Engineer: The target is a Planctomycetota pyridoxamine 5'-phosphate oxidase N-terminal domain-containing protein: MHDSTTDVLRALLVERSVATLATLHEGRPAASMIPFAVHVSDGAPVLVTHVSSLAAHTRDMIASPEVCLLVTAAESPGQMPQSLARVSLPAVATFVPPDHPDHAPLKATYLAKFPDAADLFMLGDFSIVALTPTSARLVAGFARAHTLPPTALADALAQAHPRRPLP

The starting antibody Fv, numbered sequentially along each chain, is: VH: EVTLKESGPALVKPTQTLTLTCTFSGFSFSRVLVSIGWIRQPPGKALEWLANIFGNGSKYYNPSLKNRLTISKDTSKNQVVLTMTNMDPVDTATYYCARLRLPGKTVWGQGTMVTVSS VL: DIQMTQSPSSLSASVGDRVTITCLASEDILHNLAWYQQKPGKAPKLLIYAARVLQSGVPSRFSGSGSGTDYTLTISSLQPEDFATYYCQQYYSRIHTFGGGTKVEIK

Computed backbone of the complex, before any changes:
């Protein structure tokens, strides 16, 4: 994967805060918006969202765990629409209950990006959902489309996490 | 490539303590979202989960066996160790280690047969 | 903990048959379910995870369905290599439980 492709993918996944979520609603396509954060623990990325039981997309994911996310760059005035950077992520949704060991680190990842969402975790009708990509379709610019395995996401995100000094 | 391999004695006498080692490679076990578990299978019988350890060190045991089981990890050696006390002939089984991570993918070792007899 | 009741315990079938195997969970496991195939003397092999998602390299004649507490493995056209024992496993809770297995035998 080229360095410029890696930079675009990293910017979409790290710097953007919302994704379009495609679900199956009673067997038909539906789309909604979710906030997301990216968790990387062993080179396998997982996108984390926090969803209300009242939302249709939550019930959709309970009924069918196969989803797709679309993350787009911000639009600029005068930009050709086909040049807008974006990544489409087919994914598997996994609900992670509060007493599961994976819950706390996923919650921590989400709250690091969205600290103002802390109060929502006090509500009993919200759930952590891990969205595990199975592939990626990146359009880095006009006519620059790539179909990538999930390992390419991990590689891009590894470059985005420089070594930190220990406390 | 992810691999796991079980090692330990093939024969154990009743009342002895069994120690099994799972040696793994091809992944990091220092973080979350991954666990290594032990599963056994008596000859001709169903799979039975024994214990898990997660990358953060959290440990969980089959409630019916918890007073006999201890699971631990040594990340410097890429190993997870299970001990099972007071072995009995009914504990004769093939013992497997396996890695599980989100969204439910697993990789299994080949298993090791342990016979408990005098 | 979450109990998994698998049925039938065994079945006989011919090559080309459609085979279904069911698992009932004692509580909602939200698609946190895997299906395994096991042949004598071998470790279990992952077929399906997240109740519905086919593992890489597994033939498309295998499929998973269901939700809530009720889950099904289907083999659309049984092949000679599919005679094996099949297990479901829930991983929703931190205690991972297996179904009792279904032995699929040649008729």
């Amino acid at each position: 994967m080229h360095d410029s492709t890696t930079d675009v993918l990293r910017a979409l996944l790290v710097e953007r805060s919302v994704a379009t979520l495609a679900t199956l609603h009673e067997g038909r396509p539906a789309a909604s918006m979710i906030p997301f954060a990216v968790h990387v623990s062993d080179g396998a990325p997982v996108l984390v969202t926090h969803v209300s039981s009242l939302a249709a997309h939550t019930r959709d994911m309970i009924a069918s765990p196969e989803v797709c996310l679309l993350v787009t760059a911000a639009e600029s005035p005068g930009q050709m629409p086909q040049s807008l950077a974006r990544v489409s992520l087919p994914a598997v949704a996994t609900f992670v209950p509060p007493d599961h060991p994976d819950h706390a680190p996923l919650k921590a990842t989400y709250l690091a990006k969205f600290p103002d969402a802390a109060d929502l975790f006090m509500l009993g009708d919200f759930s952590i959902v891990a969205l595990t990509p199975t592939s990626a379709r990146l359009v880095a610019g006009f006519a620059r489309a790539h179909t990538l395995p999930p390992t390419a996401l991990a590689d891009a995100l590894a470059q985005a996490h420089p070594r930190r000094p220990l406390p | 490539e992810v691999t796991l391999k079980e090692s330990g004695p093939a024969l154990v006498k009743p009342t002895q303590t069994l120690t099994l080692t799972c040696t793994f490679s091809g992944f990091s076990f220092s973080r979350v979202l991954v666990s290594i578990g032990w599963i056994r299978q008596p000859p001709g019988k169903a799979l039975e989960w024994l214990a898990n350890i997660f990358g953060n060190g959290s440990k969980y045991y089959n409630p019916s066996l918890k007073n006999r089981l201890t699971i631990s990890k040594d990340t410097s050696k890429n190993q997870v160790v299970l001990t099972m006390t007071n072995m009995d002939p009914v504990d004769t089984a093939t013992y497997y280690c396996a890695r599980l991570r989100l969204p439910g993918k697993t990789v299994w070792g080949q298993g090791t047969m342990v016979t408990v007899s005098s | 903990d979450i109990q998994m009741t698998q049925s039938p315990s065994s079945l006989s079938a011919s090559v080309g048959d459609r085979v279904t195997i069911t698992c009932l969970a004692s509580e909602d496991i939200l698609h946190n379910l895997a299906w395994y195939q096991q042949k004598p003397g071998k470790a279990p092999k992952l077929l399906i995870y997240a109740a519905r998602v086919l593992q890489s390299g597994v033939p498309s004649r295998f499929s998973g369905s269901g939700s809530g507490t009720d889950y099904t493995l289907t083999i659309s056209s049984l092949q000679p290599e599919d005679f094996a024992t099949y297990y479901c496993q829930q991983y929703y809770s931190r205690i991972h439980t297996f179904g009792g297995g279904t032995k699929v035998e040649i008729k």

Analyst: Every structure and binding effect here is a computed estimate, presumably reasonable but not measured.

Engineer: Using H: and L: for the antibody's heavy and light chains, and no prefix for the target, what do glutamine in place of L:Tyr91 and isoleucine in place of L:Tyr92 do?

Analyst: Computed binding drops sharply against the starting design, our template. L:Tyr91 grazes His100 and L:Tyr92 rests on Pro97, whereas the mutant cannot be placed reliably. Aromatic rings suit proline, so losing that pairing may contribute.

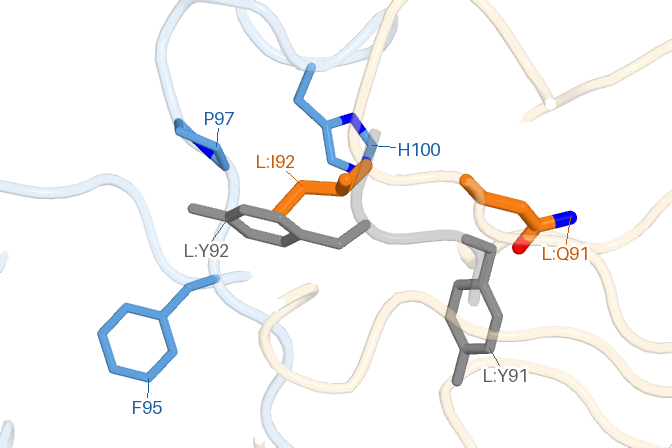
Glutamine at L:91 and isoleucine at L:92 near Pro97 and His100, with old side chains gray, new ones orange and target residues blue. Dashes in these pictures mark polar contacts in a single prediction; the text follows the consensus of the predictions, so the two can differ.

Engineer: What about phenylalanine in place of L:Ala50 and asparagine in place of L:Arg52?

Analyst: The calculation strongly disfavors them. L:Ala50 skims Pro65 and Val92, and L:Arg52 hydrogen-bonds to the Ala63 backbone. Phenylalanine might crowd its neighbors, but the mutant's position is too uncertain to tell.

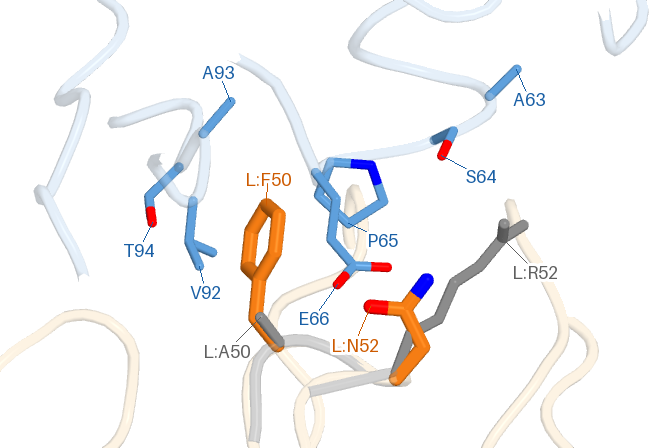
Phenylalanine at L:50 and asparagine at L:52, overlaid on the template pose near Ala63, Pro65 and Val92.

Engineer: And isoleucine in place of H:Leu33, with aspartate in place of L:Asn32?

Analyst: This mutant is predicted to bind far worse, with no dependable pose. H:Leu33 nestles among His39, Val46, Asp102 and Leu106, while L:Asn32 only brushes Thr94 and Phe95. Either branching near the backbone or the added charge could be responsible.

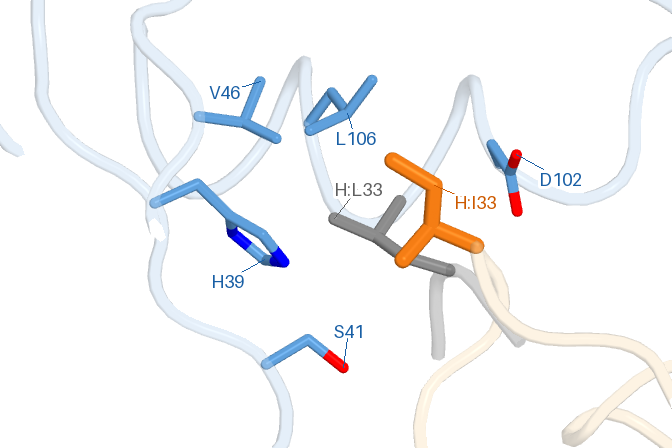
Isoleucine at H:33 among His39, Val46, Asp102 and Leu106.

Engineer: Valine in place of H:Phe54 and asparagine in place of H:Arg101?

Analyst: The pair underperforms in silico. Phenylalanine covers His100 and Pro101, but the smaller valine reaches only Pro101. Asparagine, short and neutral, gives up arginine's salt bridge to Asp42. Either loss could matter.

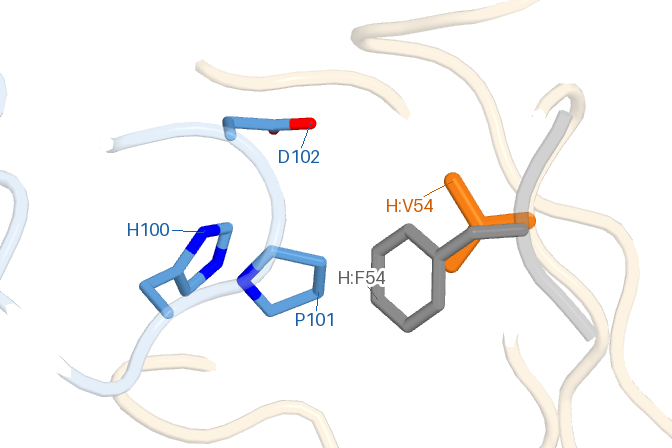
Valine at H:54 beside His100 and Pro101.

Engineer: How about isoleucine in place of H:Val32 and asparagine in place of L:Tyr49?

Analyst: They are predicted to impair binding severely. H:Val32 touches Pro105 and bonds through its backbone to Ser41; framework residue L:Tyr49 has no consistent target contact. Without a credible mutant pose, the cause stays unclear.

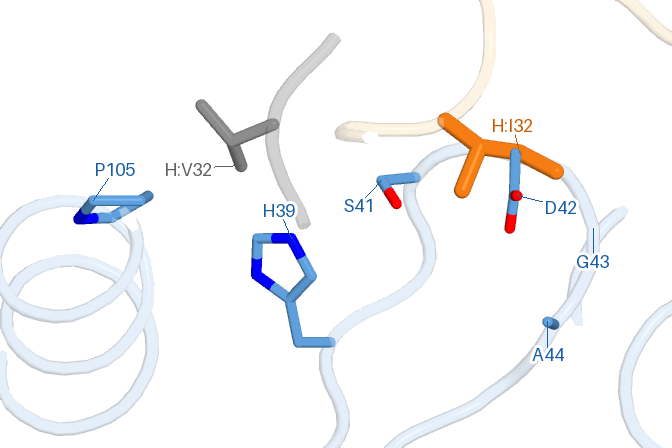
Isoleucine at H:32, overlaid on the template pose near Ser41 and Pro105.

Engineer: Serine in place of H:Val32, with tryptophan in place of H:Phe54?

Analyst: Computed binding goes up, and this becomes the template. Tryptophan keeps the His100 and Pro101 packing and adds a hydrogen bond to Asp102, plausibly through the ring NH that phenylalanine lacks. Serine lies against Asp42, while H:Leu33 takes over valine's Ser41 bond and Pro105 contact, releasing Val46 and its backbone bond to Asp102. Neither swap can take sole credit.

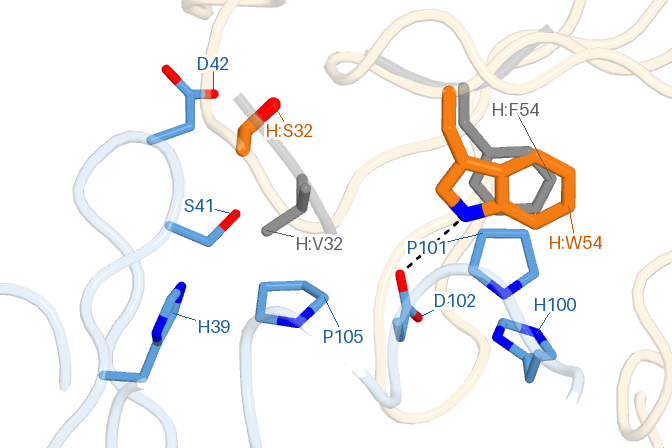
Serine at H:32 and tryptophan at H:54 with Asp42, His100, Pro101 and Asp102.

Engineer: What follows from leucine in place of H:Pro103 and phenylalanine in place of L:Tyr91?

Analyst: Predicted binding is much worse, and no convincing complex emerges. H:Pro103 sits against Val92 and Thr132, while L:Tyr91 hardly reaches His100. Proline's rigidity may shape CDR-H3, though the lost tyrosine hydroxyl could also count.

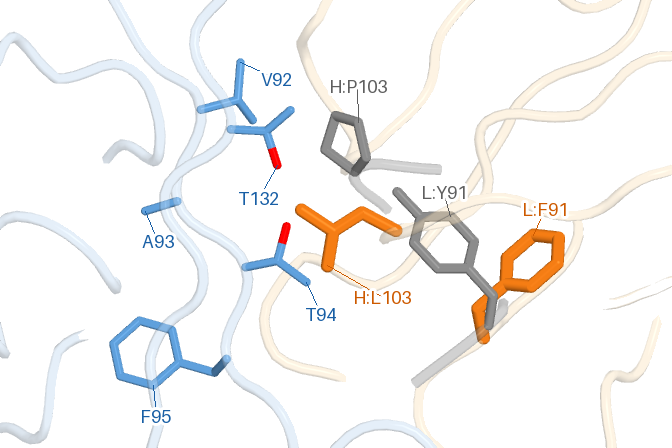
Leucine at H:103 and phenylalanine at L:91, overlaid on the template pose near Val92, Phe95 and Thr132.

Engineer: Valine in place of H:Leu33 and glutamine in place of H:Pro103?

Analyst: These are heavily disfavored by the calculation, leaving the pose unresolved. They alter both leucine's broad contact, including His39, Pro105 and Leu106, and proline's seat on Val92 and Thr132. Both positions look sensitive to shape, although neither is changed alone.

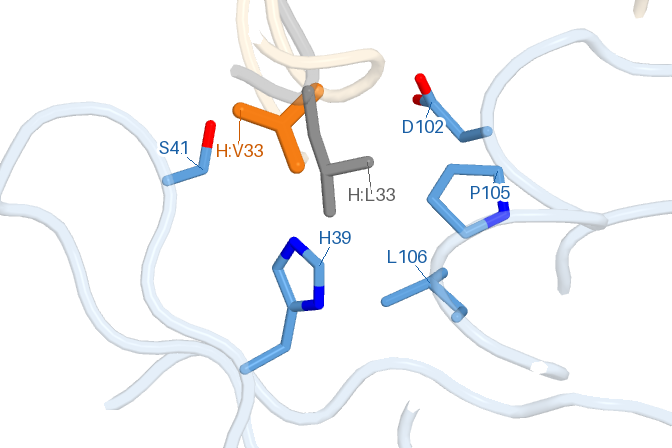
Valine at H:33, overlaid on the template pose near His39, Pro105 and Leu106.

Engineer: And isoleucine in place of L:Tyr49, with glycine in place of L:Ser93?

Analyst: Computed binding is about level, so the template stays. Tyrosine's faint contacts with Val92 and Thr134 vanish, and glycine, like serine, only skims the His100 region. H:Trp54 also loses its Asp102 bond, suggesting that bond is not essential.

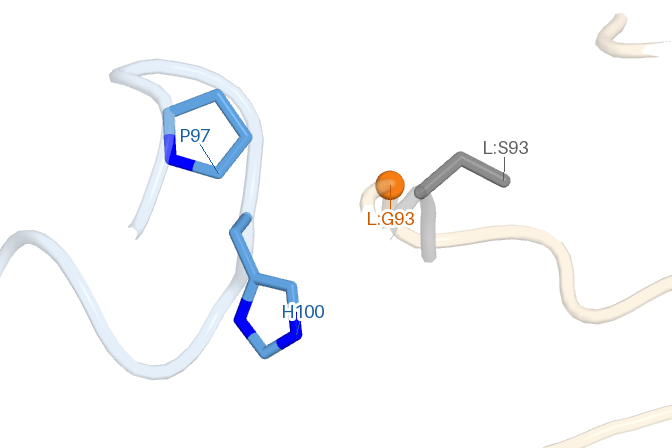
Glycine at L:93 near Pro97 and His100.

Engineer: Glutamine in place of L:Arg52 and lysine in place of L:Arg94?

Analyst: This mutant outperforms in silico and becomes the template. Glutamine trades the Ala63 backbone bond for hydrogen bonds to Ser64 and Glu66, plus packing against Pro65. Its amide both donates and accepts, which may suit this polar patch. Lysine preserves arginine's Asp99 salt bridge and Pro101 contact, but may contribute too.

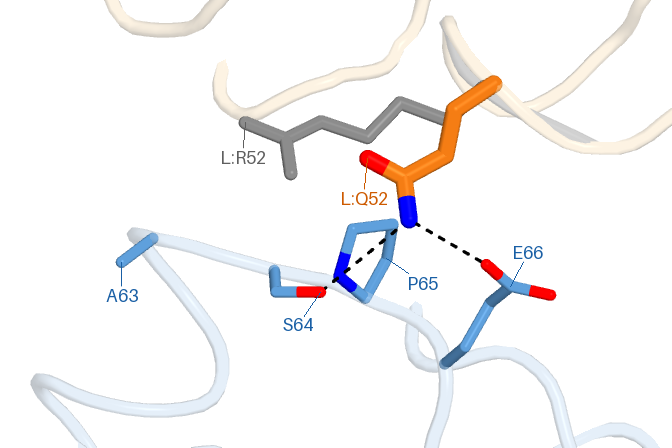
Glutamine at L:52 beside Ala63, Ser64, Pro65 and Glu66.

Engineer: What about aspartate in place of H:Ser28 and alanine in place of H:Arg31?

Analyst: Together they are predicted to improve binding, and both enter the template. Alanine settles against Ser41 and Asp42, where arginine merely grazes His39 and Ser41. New hydrogen bonds join H:Ser32 to His39 and H:Arg101 to the Ser41 backbone, though L:Gln52 loses its Ser64 bond. Aspartate retains serine's Asp42 contacts but brings like charges together. A closer CDR-H1 fit may outweigh that repulsion.

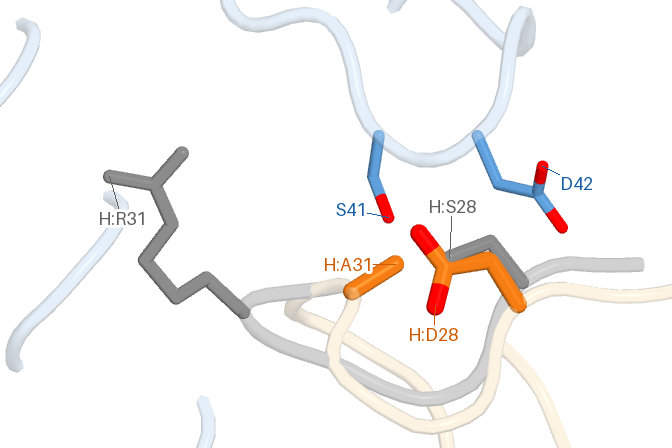
Aspartate at H:28 and alanine at H:31 beside Ser41 and Asp42.

Engineer: Alanine in place of H:Asp28 and isoleucine in place of L:Leu30?

Analyst: The calculation shows no real preference, so the template stands. Alanine removes the repulsion and the packing at Asp42, perhaps offsetting effects, while the backbone bond survives. Isoleucine meets Ile62 and Phe95 as leucine does.

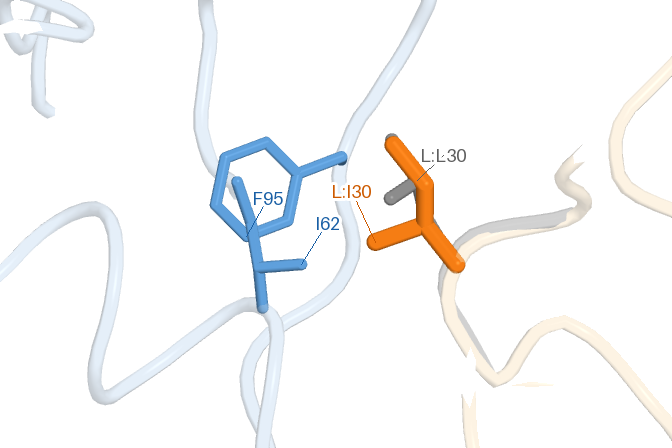
Isoleucine at L:30 with Ile62 and Phe95.

Engineer: Asparagine in place of H:Leu102 and leucine in place of L:Gln52?

Analyst: Computed binding goes down. Asparagine leaves leucine's partners, Thr94 and Ala130, to hydrogen-bond with Asp102. Leucine at L:52 adds contact with Val92 but loses the Glu66 hydrogen bond, and CDR-H1 loses packing at Asp42. New bonds elsewhere apparently fail to compensate.

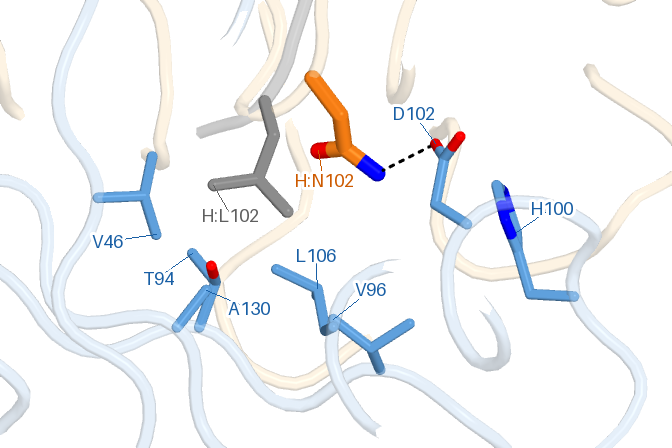
Asparagine at H:102 near Thr94, Asp102 and Ala130.

Engineer: Lysine in place of H:Arg101 and phenylalanine in place of L:Leu30?

Analyst: Predicted binding is essentially unchanged, and neither swap is kept. Lysine drops arginine's bond to the Ser41 backbone, while H:Ser32 gains a bond to Ser41, possibly compensating. Phenylalanine retains the Ile62 and Phe95 contacts.

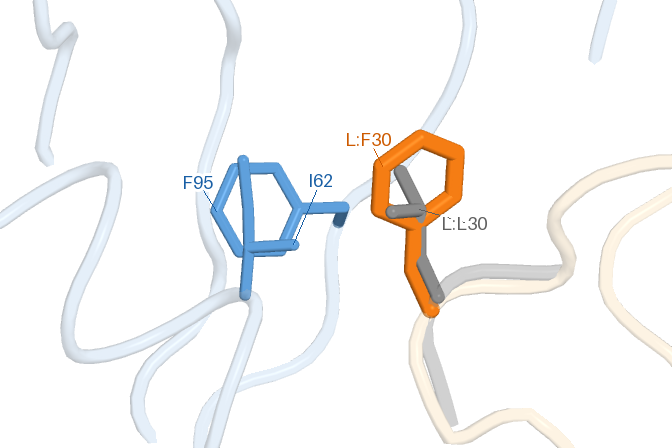
Phenylalanine at L:30 with Ile62 and Phe95.

Engineer: Which design is best overall?

Analyst: The template carrying H:Asp28, H:Ala31, H:Ser32, H:Trp54, L:Gln52 and L:Lys94, predicted to bind far better than the start: VH: EVTLKESGPALVKPTQTLTLTCTFSGFDFSASLVSIGWIRQPPGKALEWLANIWGNGSKYYNPSLKNRLTISKDTSKNQVVLTMTNMDPVDTATYYCARLRLPGKTVWGQGTMVTVSS VL: DIQMTQSPSSLSASVGDRVTITCLASEDILHNLAWYQQKPGKAPKLLIYAAQVLQSGVPSRFSGSGSGTDYTLTISSLQPEDFATYYCQQYYSKIHTFGGGTKVEIK

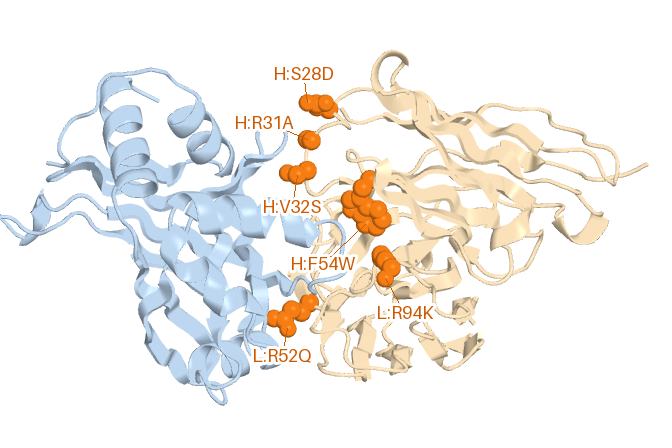
The final complex, with the target pale blue, the binder pale orange and changed side chains as orange spheres.

Engineer: What does this target want from a binder?

Analyst: With every swap paired, individual preferences are inferences. The predictions favor leucine at H:33 against His39 and Leu106, aromatics at H:54 and L:92 over Pro101 and Pro97, and H:Leu102 and H:Pro103 on the strands bearing Thr94 and Thr132. Around these, they favor small residues at H:31 and H:32 near Ser41, glutamine at L:52 for Glu66, and a positive charge at L:94 for Asp99. L:30 appears to accept several hydrophobic shapes against Ile62 and Phe95. They argue against beta-branched residues at H:33, replacing H:Pro103, making H:102 polar, or trading those aromatics for smaller aliphatic side chains.